Mutating a minibinder against an HTH tetR-type domain-containing protein from Bowdeniella

Target sequence: MTDRPEPRMLTARQRDIVRTAQAVLESDGWDAVSMRGIAGKLSIKAPSLYKHLAGRAELCAWLVEDALFEMGDALYEAIDSDPDAPVEALLRTYREQALAHPERYRLATGREFNRADLLPGLEEWAGTPFWLVTRDEHRAQALFAMAHGLVTMEMDLRLPEESDLDETWRAGGQAFTGR

Starting binder: MRRKIDDPSVMFTFFGRMRELEETAENLERGDEEERERLLREIRDHMERVRRNIADEEAVERYISRLEELIRRLES

Co-folded model of the target and the binder:
Amino acid sequence: MTDRPEPRMLTARQRDIVRTAQAVLESDGWDAVSMRGIAGKLSIKAPSLYKHLAGRAELCAWLVEDALFEMGDALYEAIDSDPDAPVEALLRTYREQALAHPERYRLATGREFNRADLLPGLEEWAGTPFWLVTRDEHRAQALFAMAHGLVTMEMDLRLPEESDLDETWRAGGQAFTGR
Amino acid sequence: MRRKIDDPSVMFTFFGRMRELEETAENLERGDEEERERLLREIRDHMERVRRNIADEEAVERYISRLEELIRRLES
């Protein structure tokens, strides 16, 4: 795999802050993540956090970077492990990762941060699996849009409870596996 | 006024197109002048697309630099 960025080098204290914020994000959503709340959980005063990061926006970027690295690594492994059915492998892994960590997915795909704050090349690298399994700019975009649409509808309970969603995902993926 | 895009799907698809151009260049047979000229046109077209559409100025610089290097390789 080419162009995987080097992860951001964080200090031990910055890692503590990120870990704490990620726990709150996953349990209560991004709106529950505040500098004051994180400081409280770390048993320090809020001004002490600002010695380690510029603020909530920078923290958001760090959380999104972690989510993108985890998703990207999983997607590359999935398509490498199943060379005969890479679209199916990609979609299954994408769905599983997003549903296992819905608040991380919502943050990473949302508009809560300036995407230029992310490590250079990270979003390109993380999304490249969609291009690798299609080898076409337009099919990659369509495949991503379909995966994002299905997973957000499933995540947000916008599909009937009795739906066979495995079949829905399989049908969607079949559109991209043919010649 | 041109709208610039700050969206992950555009970032990785434009990056994927660049990868495709690089792979095509790598597989180009020496002496195939017609295909080389076609590829050079496609590279320059993509450079224009990048400049016109990508909001992230640092990403634009990275993509343009990489595409310019590809052009230099094809013209040498």
């Amino acid at each position: 795999m080419t162009d995987r960025p080097e992860p951001r080098m964080l200090t031990a204290r910055q890692r503590d802050i990120v870990r704490t914020a990620q726990a709150v994000l996953e349990s209560d959503g991004w709106d529950a993540v505040s500098m004051r709340g994180i400081a409280g959980k770390l048993s320090i005063k809020a001004p002490s956090l600002y010695k380690h990061l510029a603020g909530r926006a920078e923290l958001c970027a760090w959380l999104v970077e972690d989510a993108l690295f985890e998703m990207g690594d999983a997607l590359y492994e999935a398509i490498d492990s199943d060379p005969d059915a890479p679209v199916e492998a990609l979609l299954r892994t994408y769905r599983e990762q997003a549903l296992a960590h819905p608040e991380r997915y919502r943050l990473a795909t949302g508009r809560e941060f300036n995407r230029a704050d992310l490590l250079p090349g990270l979003e390109e690298w993380a999304g490249t699996p969609f291009w690798l399994v299609t080898r076409d700019e337009h099919r990659a975009q369509a495949l991503f849009a379909m995966a994002h649409g299905l997973v957000t509808m499933e995540m947000d309970l916008r599909l009937p409870e009795e739906s066979d969603l495995d079949e829905t995902w399989r049908a969607g993926g079949q559109a991209f596996t043919g010649r | 006024m041109r709208r610039k895009i700050d969206d992950p799907s555009v970032m990785f698809t434009f990056f994927g197109r660049m990868r495709e151009l690089e792979e095509t260049a790598e597989n180009l047979e020496r002496g195939d002048e017609e295909e080389r000229e076609r590829l050079l046109r496609e590279i320059r077209d993509h450079m224009e697309r990048v400049r016109r559409n990508i909001a992230d100025e640092e990403a634009v610089e990275r993509y343009i630099s990489r595409l310019e290097e590809l052009i230099r390789r094809l013209e040498s």

All structures and outcomes here are computed, and none rests on a binding measurement.

1. p.Asp56Asn is predicted to bind more tightly than the starting design. The aspartate, in a binder loop, has no steady target contact, whereas asparagine packs against target Ala116. Binder Glu58 also settles against target Pro120, while binder Phe15 and Arg66 lose target Asp3. Removing a negative charge may ease the loop's approach to a largely acidic surface. This mutant becomes the current lead.

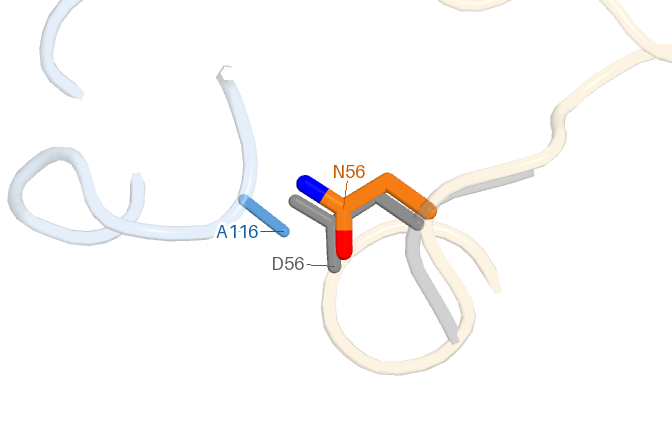
Binder p.Asp56Asn near target Ala116, with the old side chain gray, the new one orange and target residues blue. Each close-up shows one of several predicted models, with close polar atoms joined by dashes; some don't hold up in repeat predictions, and the text doesn't count them.

2. p.Thr13Glu is computed to be unfavorable. In binder helix 1, threonine packs against target Ala140 and Gln141 and hydrogen-bonds to the latter; glutamate only grazes target Glu137 and Gln141. The salt bridge from binder Arg49 to target Glu137 also disappears. A longer, acidic side chain seems poorly suited to a spot beside another carboxylate, and Thr13 stays.

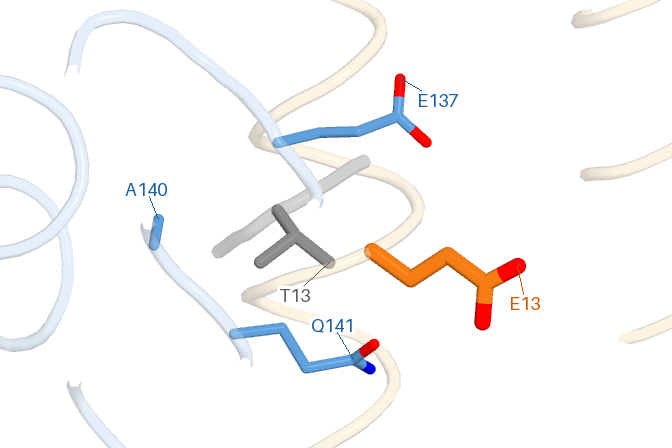
Binder p.Thr13Glu with target Glu137, Ala140 and Gln141.

3. p.Ser9Glu/p.Ala59Val gives a large predicted loss. In the current lead, Ser9 rests on target Phe144 and Ala59, in helix 3, just reaches target Glu124. The mutant cannot be placed reliably on the target. Charge against an aromatic ring or added bulk in helix 3 could be responsible, and neither mutation is kept.

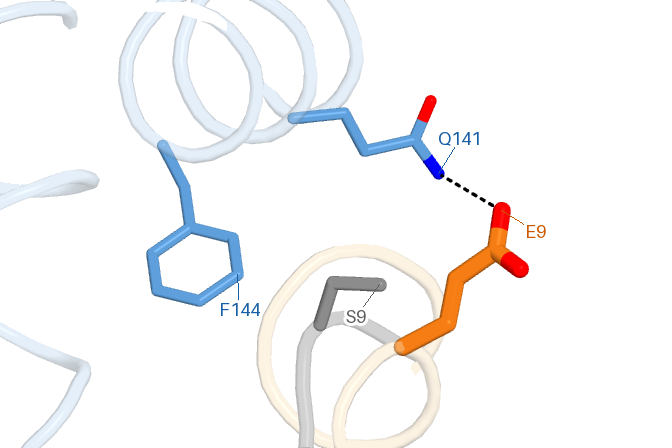
Binder p.Ser9Glu with target Gln141 and Phe144.

4. p.Phe15Leu is expected to be a weaker binder. The helix 1 phenylalanine lies against target Thr2 and Glu124; leucine keeps Glu124 but trades Thr2 for Asp3. Binder Arg19 gains a salt bridge to target Asp3, while binder Thr13 leaves target Ala140 and binder Asn56 leaves target Ala116. The broad ring may seat the helix better, and it is retained.

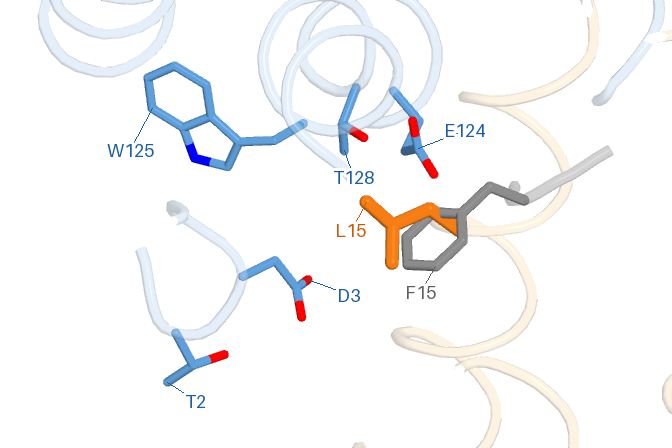
Binder p.Phe15Leu with target Thr2, Asp3, Glu124, Trp125 and Thr128.

5. p.Met11Phe/p.Thr13Tyr/p.Phe14Arg/p.Arg17Tyr is predicted to bind far more weakly and is dropped. In the current lead, Met11 packs on target Glu124 and Thr13 on target Ala140 and Gln141, while Phe14 and Arg17 lie at the fringe near target Glu137. No dependable binding mode emerges for the mutant. Tyrosine could overcrowd the threonine site, but the four helix 1 mutations cannot be judged separately.

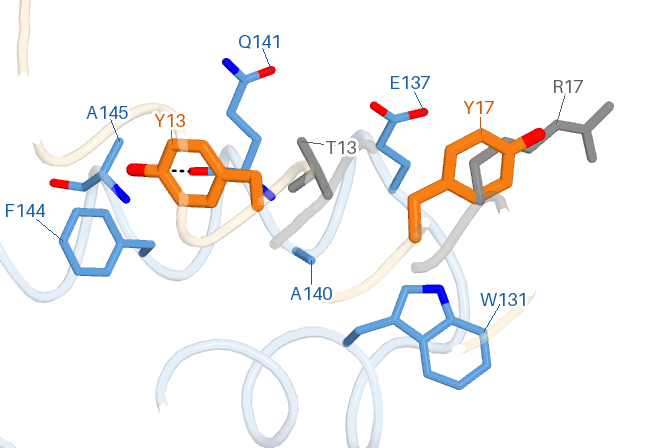
Binder p.Thr13Tyr and p.Arg17Tyr with target Trp131, Glu137, Ala140, Gln141 and Phe144.

6. p.Phe12Met/p.Phe14Trp/p.Glu20Asp/p.Asn56Arg is expected to hurt badly. It alters binder Phe12, which sits on target Gly127, Phe130 and Phe144, along with Glu20 on target Trp131, Asn56 on target Ala116 and the peripheral Phe14. The mutant's position is too uncertain to assign new contacts, so the cause is unresolved. The current lead stands.

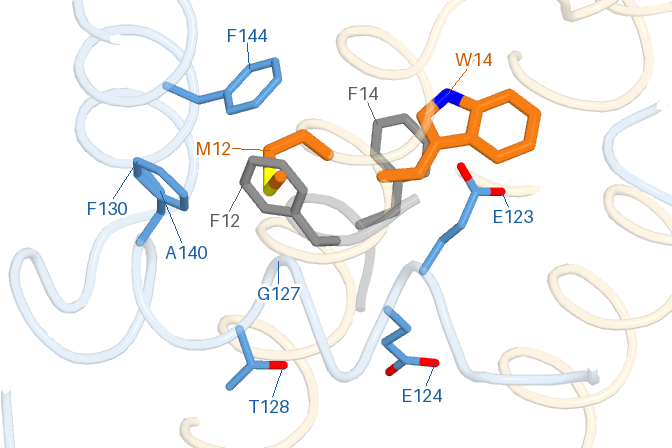
Binder p.Phe12Met and p.Phe14Trp with target Glu124, Gly127, Phe130, Ala140 and Phe144.

7. p.Phe12Ile/p.Arg17Lys brings a predicted gain. Binder Ile12 keeps target Gly127, Phe130 and Phe144 and adds Ala140, while binder Lys17 packs on target Glu137, which arginine only brushed. The backbone of binder Gly16 now hydrogen-bonds to target Trp131, and binder Thr13 shifts its packing to target Glu137. A compact hydrophobe may let helix 1 settle closer, though neither mutation is tested alone. Both enter the current lead.

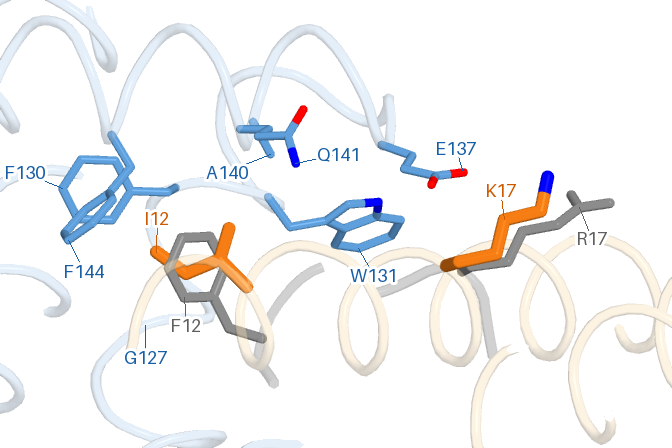
Binder p.Phe12Ile and p.Arg17Lys with target Gly127, Phe130, Trp131, Glu137, Ala140 and Phe144.

8. p.Arg19Ser/p.Arg49His/p.Asn56Asp/p.Arg62Pro is computed to be strongly unfavorable and is discarded. It removes binder Arg19 from target Trp131, replaces the arginines that pair with target Glu137 and Glu124, and reverses the earlier loop mutation. No trustworthy arrangement of the complex results. Lost salt bridges are a plausible cause, and proline could also distort helix 3.

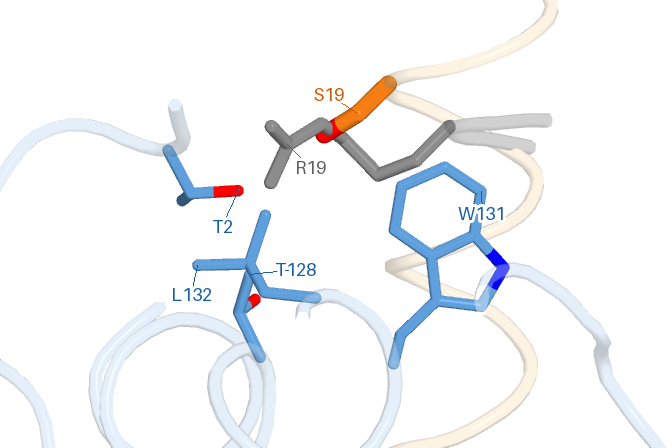
Binder p.Arg19Ser with target Thr2, Thr128, Trp131 and Leu132.

9. p.Pro8His/p.Lys17Arg/p.Glu58Tyr/p.Ala59Lys is predicted to bind more weakly. Binder Lys59 forms salt bridges with target Glu123 and Glu124, but the other substitutions give up contacts. Binder His8 touches target Phe144 in place of Arg115, Arg17 scarcely reaches target Glu137, and Tyr58 loses target Pro120. The new charge pairs apparently cannot offset the rest, and nothing is carried forward.

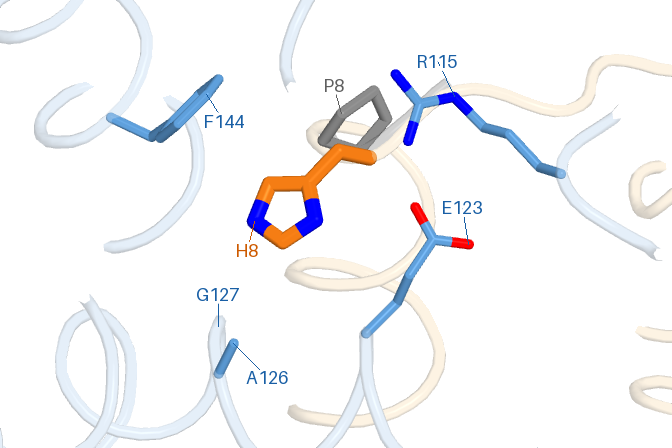
Binder p.Pro8His with target Arg115, Glu123, Ala126, Gly127 and Phe144.

10. p.Arg19Leu is expected to help. Both side chains pack from helix 1 onto target Trp131, but leucine presumably covers the indole ring without bringing a charge against it. Binder Glu20 gains a hydrogen bond to the backbone of target Glu137, while binder Glu23 slips off target Trp131. Leu19 joins the current lead.

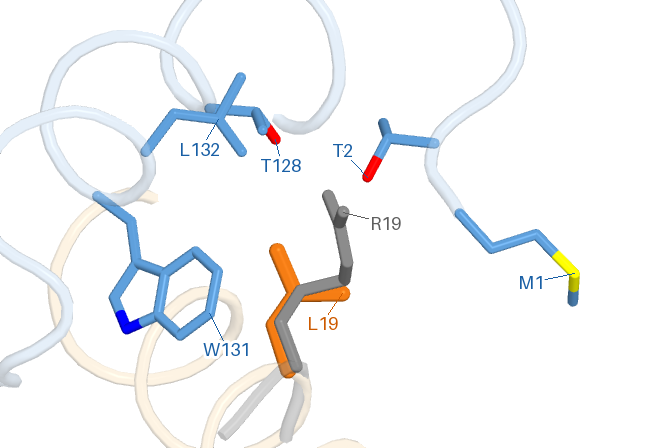
Binder p.Arg19Leu with target Met1, Thr2, Thr128, Trp131 and Leu132.

11. For p.Pro8Tyr, the result is a predicted loss. Tyrosine keeps the proline's contacts with target Arg115 and Phe144 and adds Glu123, but binder Asp6 loses both its packing and its hydrogen bond with target Arg115. A ring this large may crowd the start of helix 1, which would also fit the mutant containing His8. The mutation is not adopted.

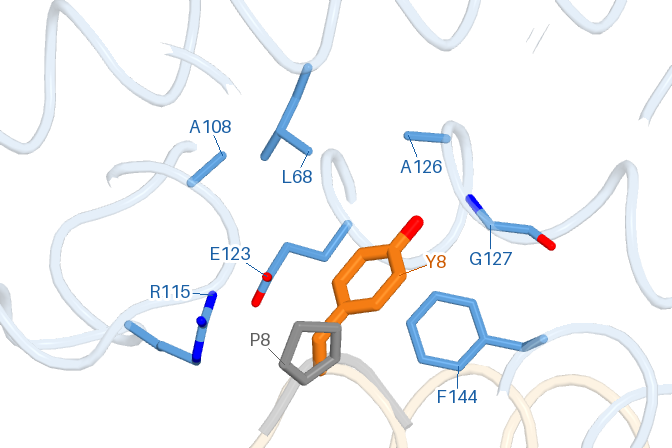
Binder p.Pro8Tyr with target Leu68, Ala108, Arg115, Glu123 and Phe144.

12. p.Met18Val leaves predicted binding about the same. Neither side chain at this helix 1 position holds a steady target contact, which probably explains the tolerance. Elsewhere, binder Leu19 gains target Thr128 and binder Glu23 packs on target Trp131 and Arg135, while binder Glu58 loses target Pro120. The current lead keeps Met18.

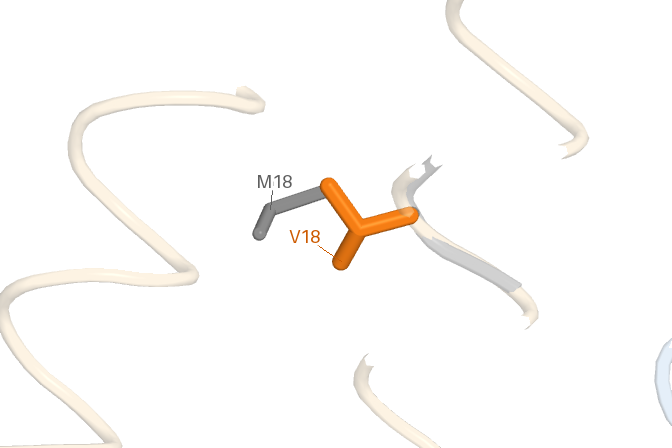
Binder p.Met18Val, with no target residue near enough to be drawn.

13. p.Leu19Ala/p.Glu23Asp/p.Ala59Thr/p.Arg66Gln is expected to be a weaker binder and is set aside. Binder Ala19 still touches target Trp131, Asp23 still pairs with target Arg135, and Thr59 remains marginal at target Glu124. Binder Gln66 loses a faint contact with target Met1, and binder Ser9 and Glu58 leave target Phe144 and Pro120, respectively. Thinner coverage of the tryptophan may contribute, but no mutation is isolated.

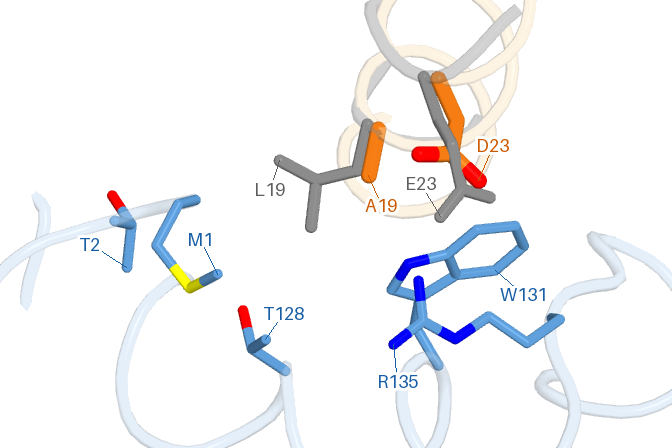
Binder p.Leu19Ala and p.Glu23Asp with target Thr128, Trp131 and Arg135.

14. p.Glu20Gln is computed to be roughly neutral. The binder glutamine preserves packing on target Trp131 and the hydrogen bond to the backbone of target Glu137, and it removes a like charge near target Asp136. Shape and hydrogen bonding therefore seem to matter more here than charge. Glu20 remains.

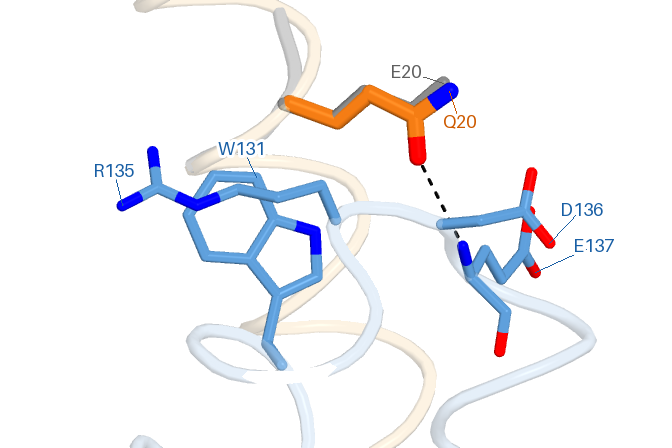
Binder p.Glu20Gln with target Trp131, Arg135, Asp136 and Glu137.

15. p.Arg62His is predicted to bind much more weakly. From binder helix 3, arginine lies along target Pro120 and forms a salt bridge with target Glu124. Histidine, shorter and mostly uncharged, holds neither contact. This single mutation suggests that the position needs reach and positive charge, and Arg62 is kept.

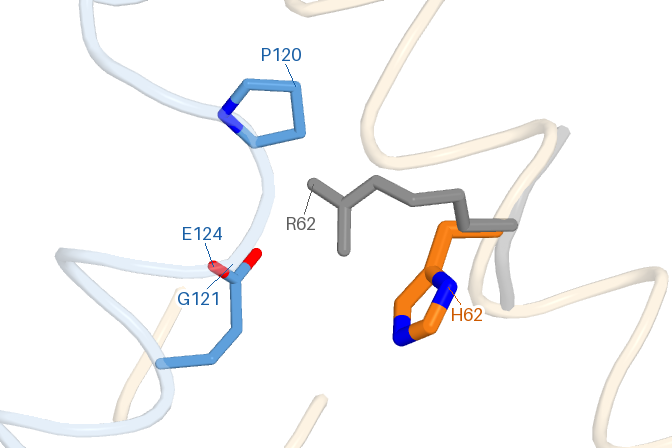
Binder p.Arg62His with target Pro120, Gly121 and Glu124.

16. A large predicted loss follows from p.Leu19Phe/p.Arg49Asp. Binder Phe19 spreads from target Trp131 onto Met1 and Thr128, but Asp49, in helix 2, loses the salt bridge to target Glu137. Contacts along helix 1 rearrange, with binder Ile12 leaving target Gly127. Charge reversal is the likelier culprit, although the larger ring could also displace the helix. Both mutations are rejected.

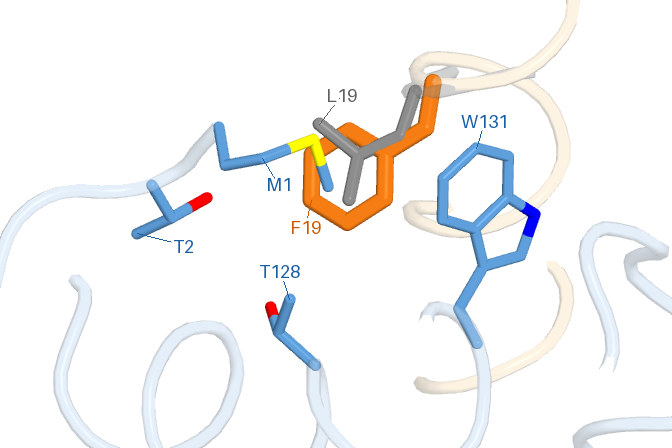
Binder p.Leu19Phe with target Met1, Thr2, Thr128 and Trp131.

17. p.Ile5Ser/p.Pro8Gln/p.Met11Ile/p.Ile54Leu is expected to be a stronger binder. Binder Gln8 retains target Arg115 and Phe144 and adds Thr109, while Ile11 extends its packing from target Glu124 to Glu123. Binder loop positions 5 and 54 have no steady target contact before or after. The hydrogen bond from binder Asp6 to the backbone of target Arg115 is lost here too, so it appears dispensable. Broader helix 1 packing may explain the gain, but the credit is shared, and all four mutations pass into the current lead.

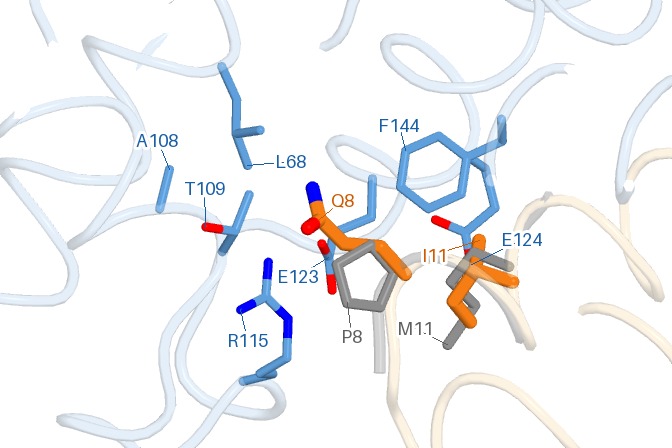
Binder p.Pro8Gln and p.Met11Ile with target Thr109, Arg115, Glu123, Glu124 and Phe144.

18. p.Arg66Leu is computed to be unfavorable. The helix 3 arginine only skims target Met1, and leucine has no steady target contact. So small a change in contacts does not explain the result; longer-range attraction to the acidic target is one possibility. Arg66 stays.

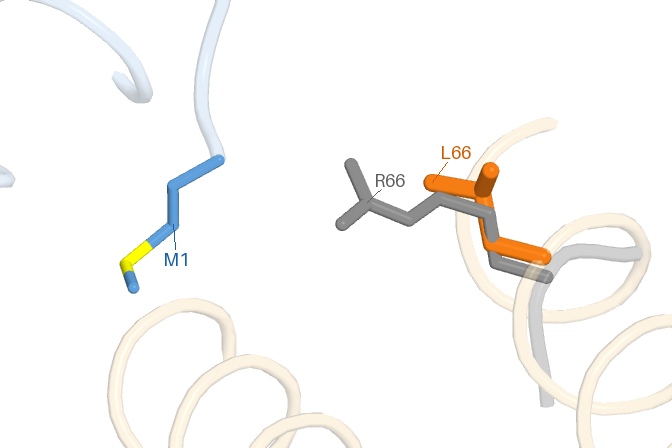
Binder p.Arg66Leu with target Met1.

The best design overall is mutant 17, p.Ile5Ser/p.Pro8Gln/p.Met11Ile/p.Phe12Ile/p.Arg17Lys/p.Arg19Leu/p.Ile54Leu/p.Asp56Asn relative to the start. It is predicted to bind far more tightly than the starting design, and its interface is modelled with confidence.

Final binder: MRRKSDDQSVIITFFGKMLELEETAENLERGDEEERERLLREIRDHMERVRRNLANEEAVERYISRLEELIRRLES

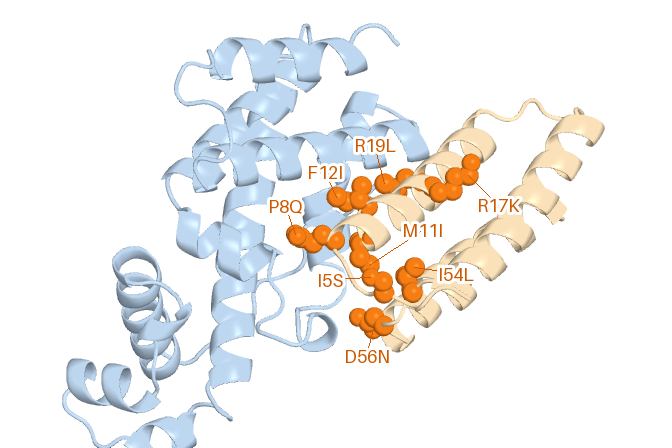
The whole final complex, with the target pale blue, the binder pale orange and side chains that differ from the start as orange spheres.

Against this target, the predictions favor a closely seated helix 1 with hydrophobic side chains of moderate size. Binder Ile12 covers target Gly127, Phe130, Ala140 and Phe144, Leu19 covers target Thr128 and Trp131, and Ile11 lies along target Glu123 and Glu124. Binder position 15, against target Thr2 and Glu124, prefers phenylalanine to leucine. Small residues complete this face, with binder Ser9 on target Phe144, Thr13 hydrogen-bonded to target Gln141 and the Gly16 backbone bonded to target Trp131. Flexible Gln8 and Lys17 belong to favorable combinations, though their individual contributions are unknown.

Around that helix, the predictions favor long, positive side chains facing the target's glutamates: binder Arg62 at target Glu124 most clearly, and probably binder Arg49 at target Glu137. They also favor neutral Asn56 beside target Ala116 and the retention of binder Arg66. Binder Glu23 pairs with target Arg135, position 20 accepts glutamate or glutamine, and position 18 tolerates valine. The changes to avoid are acids at binder positions 13, 56 and probably 49, aromatic rings at position 8, and loss of the reach and charge of Arg62. Added contacts alone are a poor guide, since several mutants gain them and are still predicted to bind more weakly.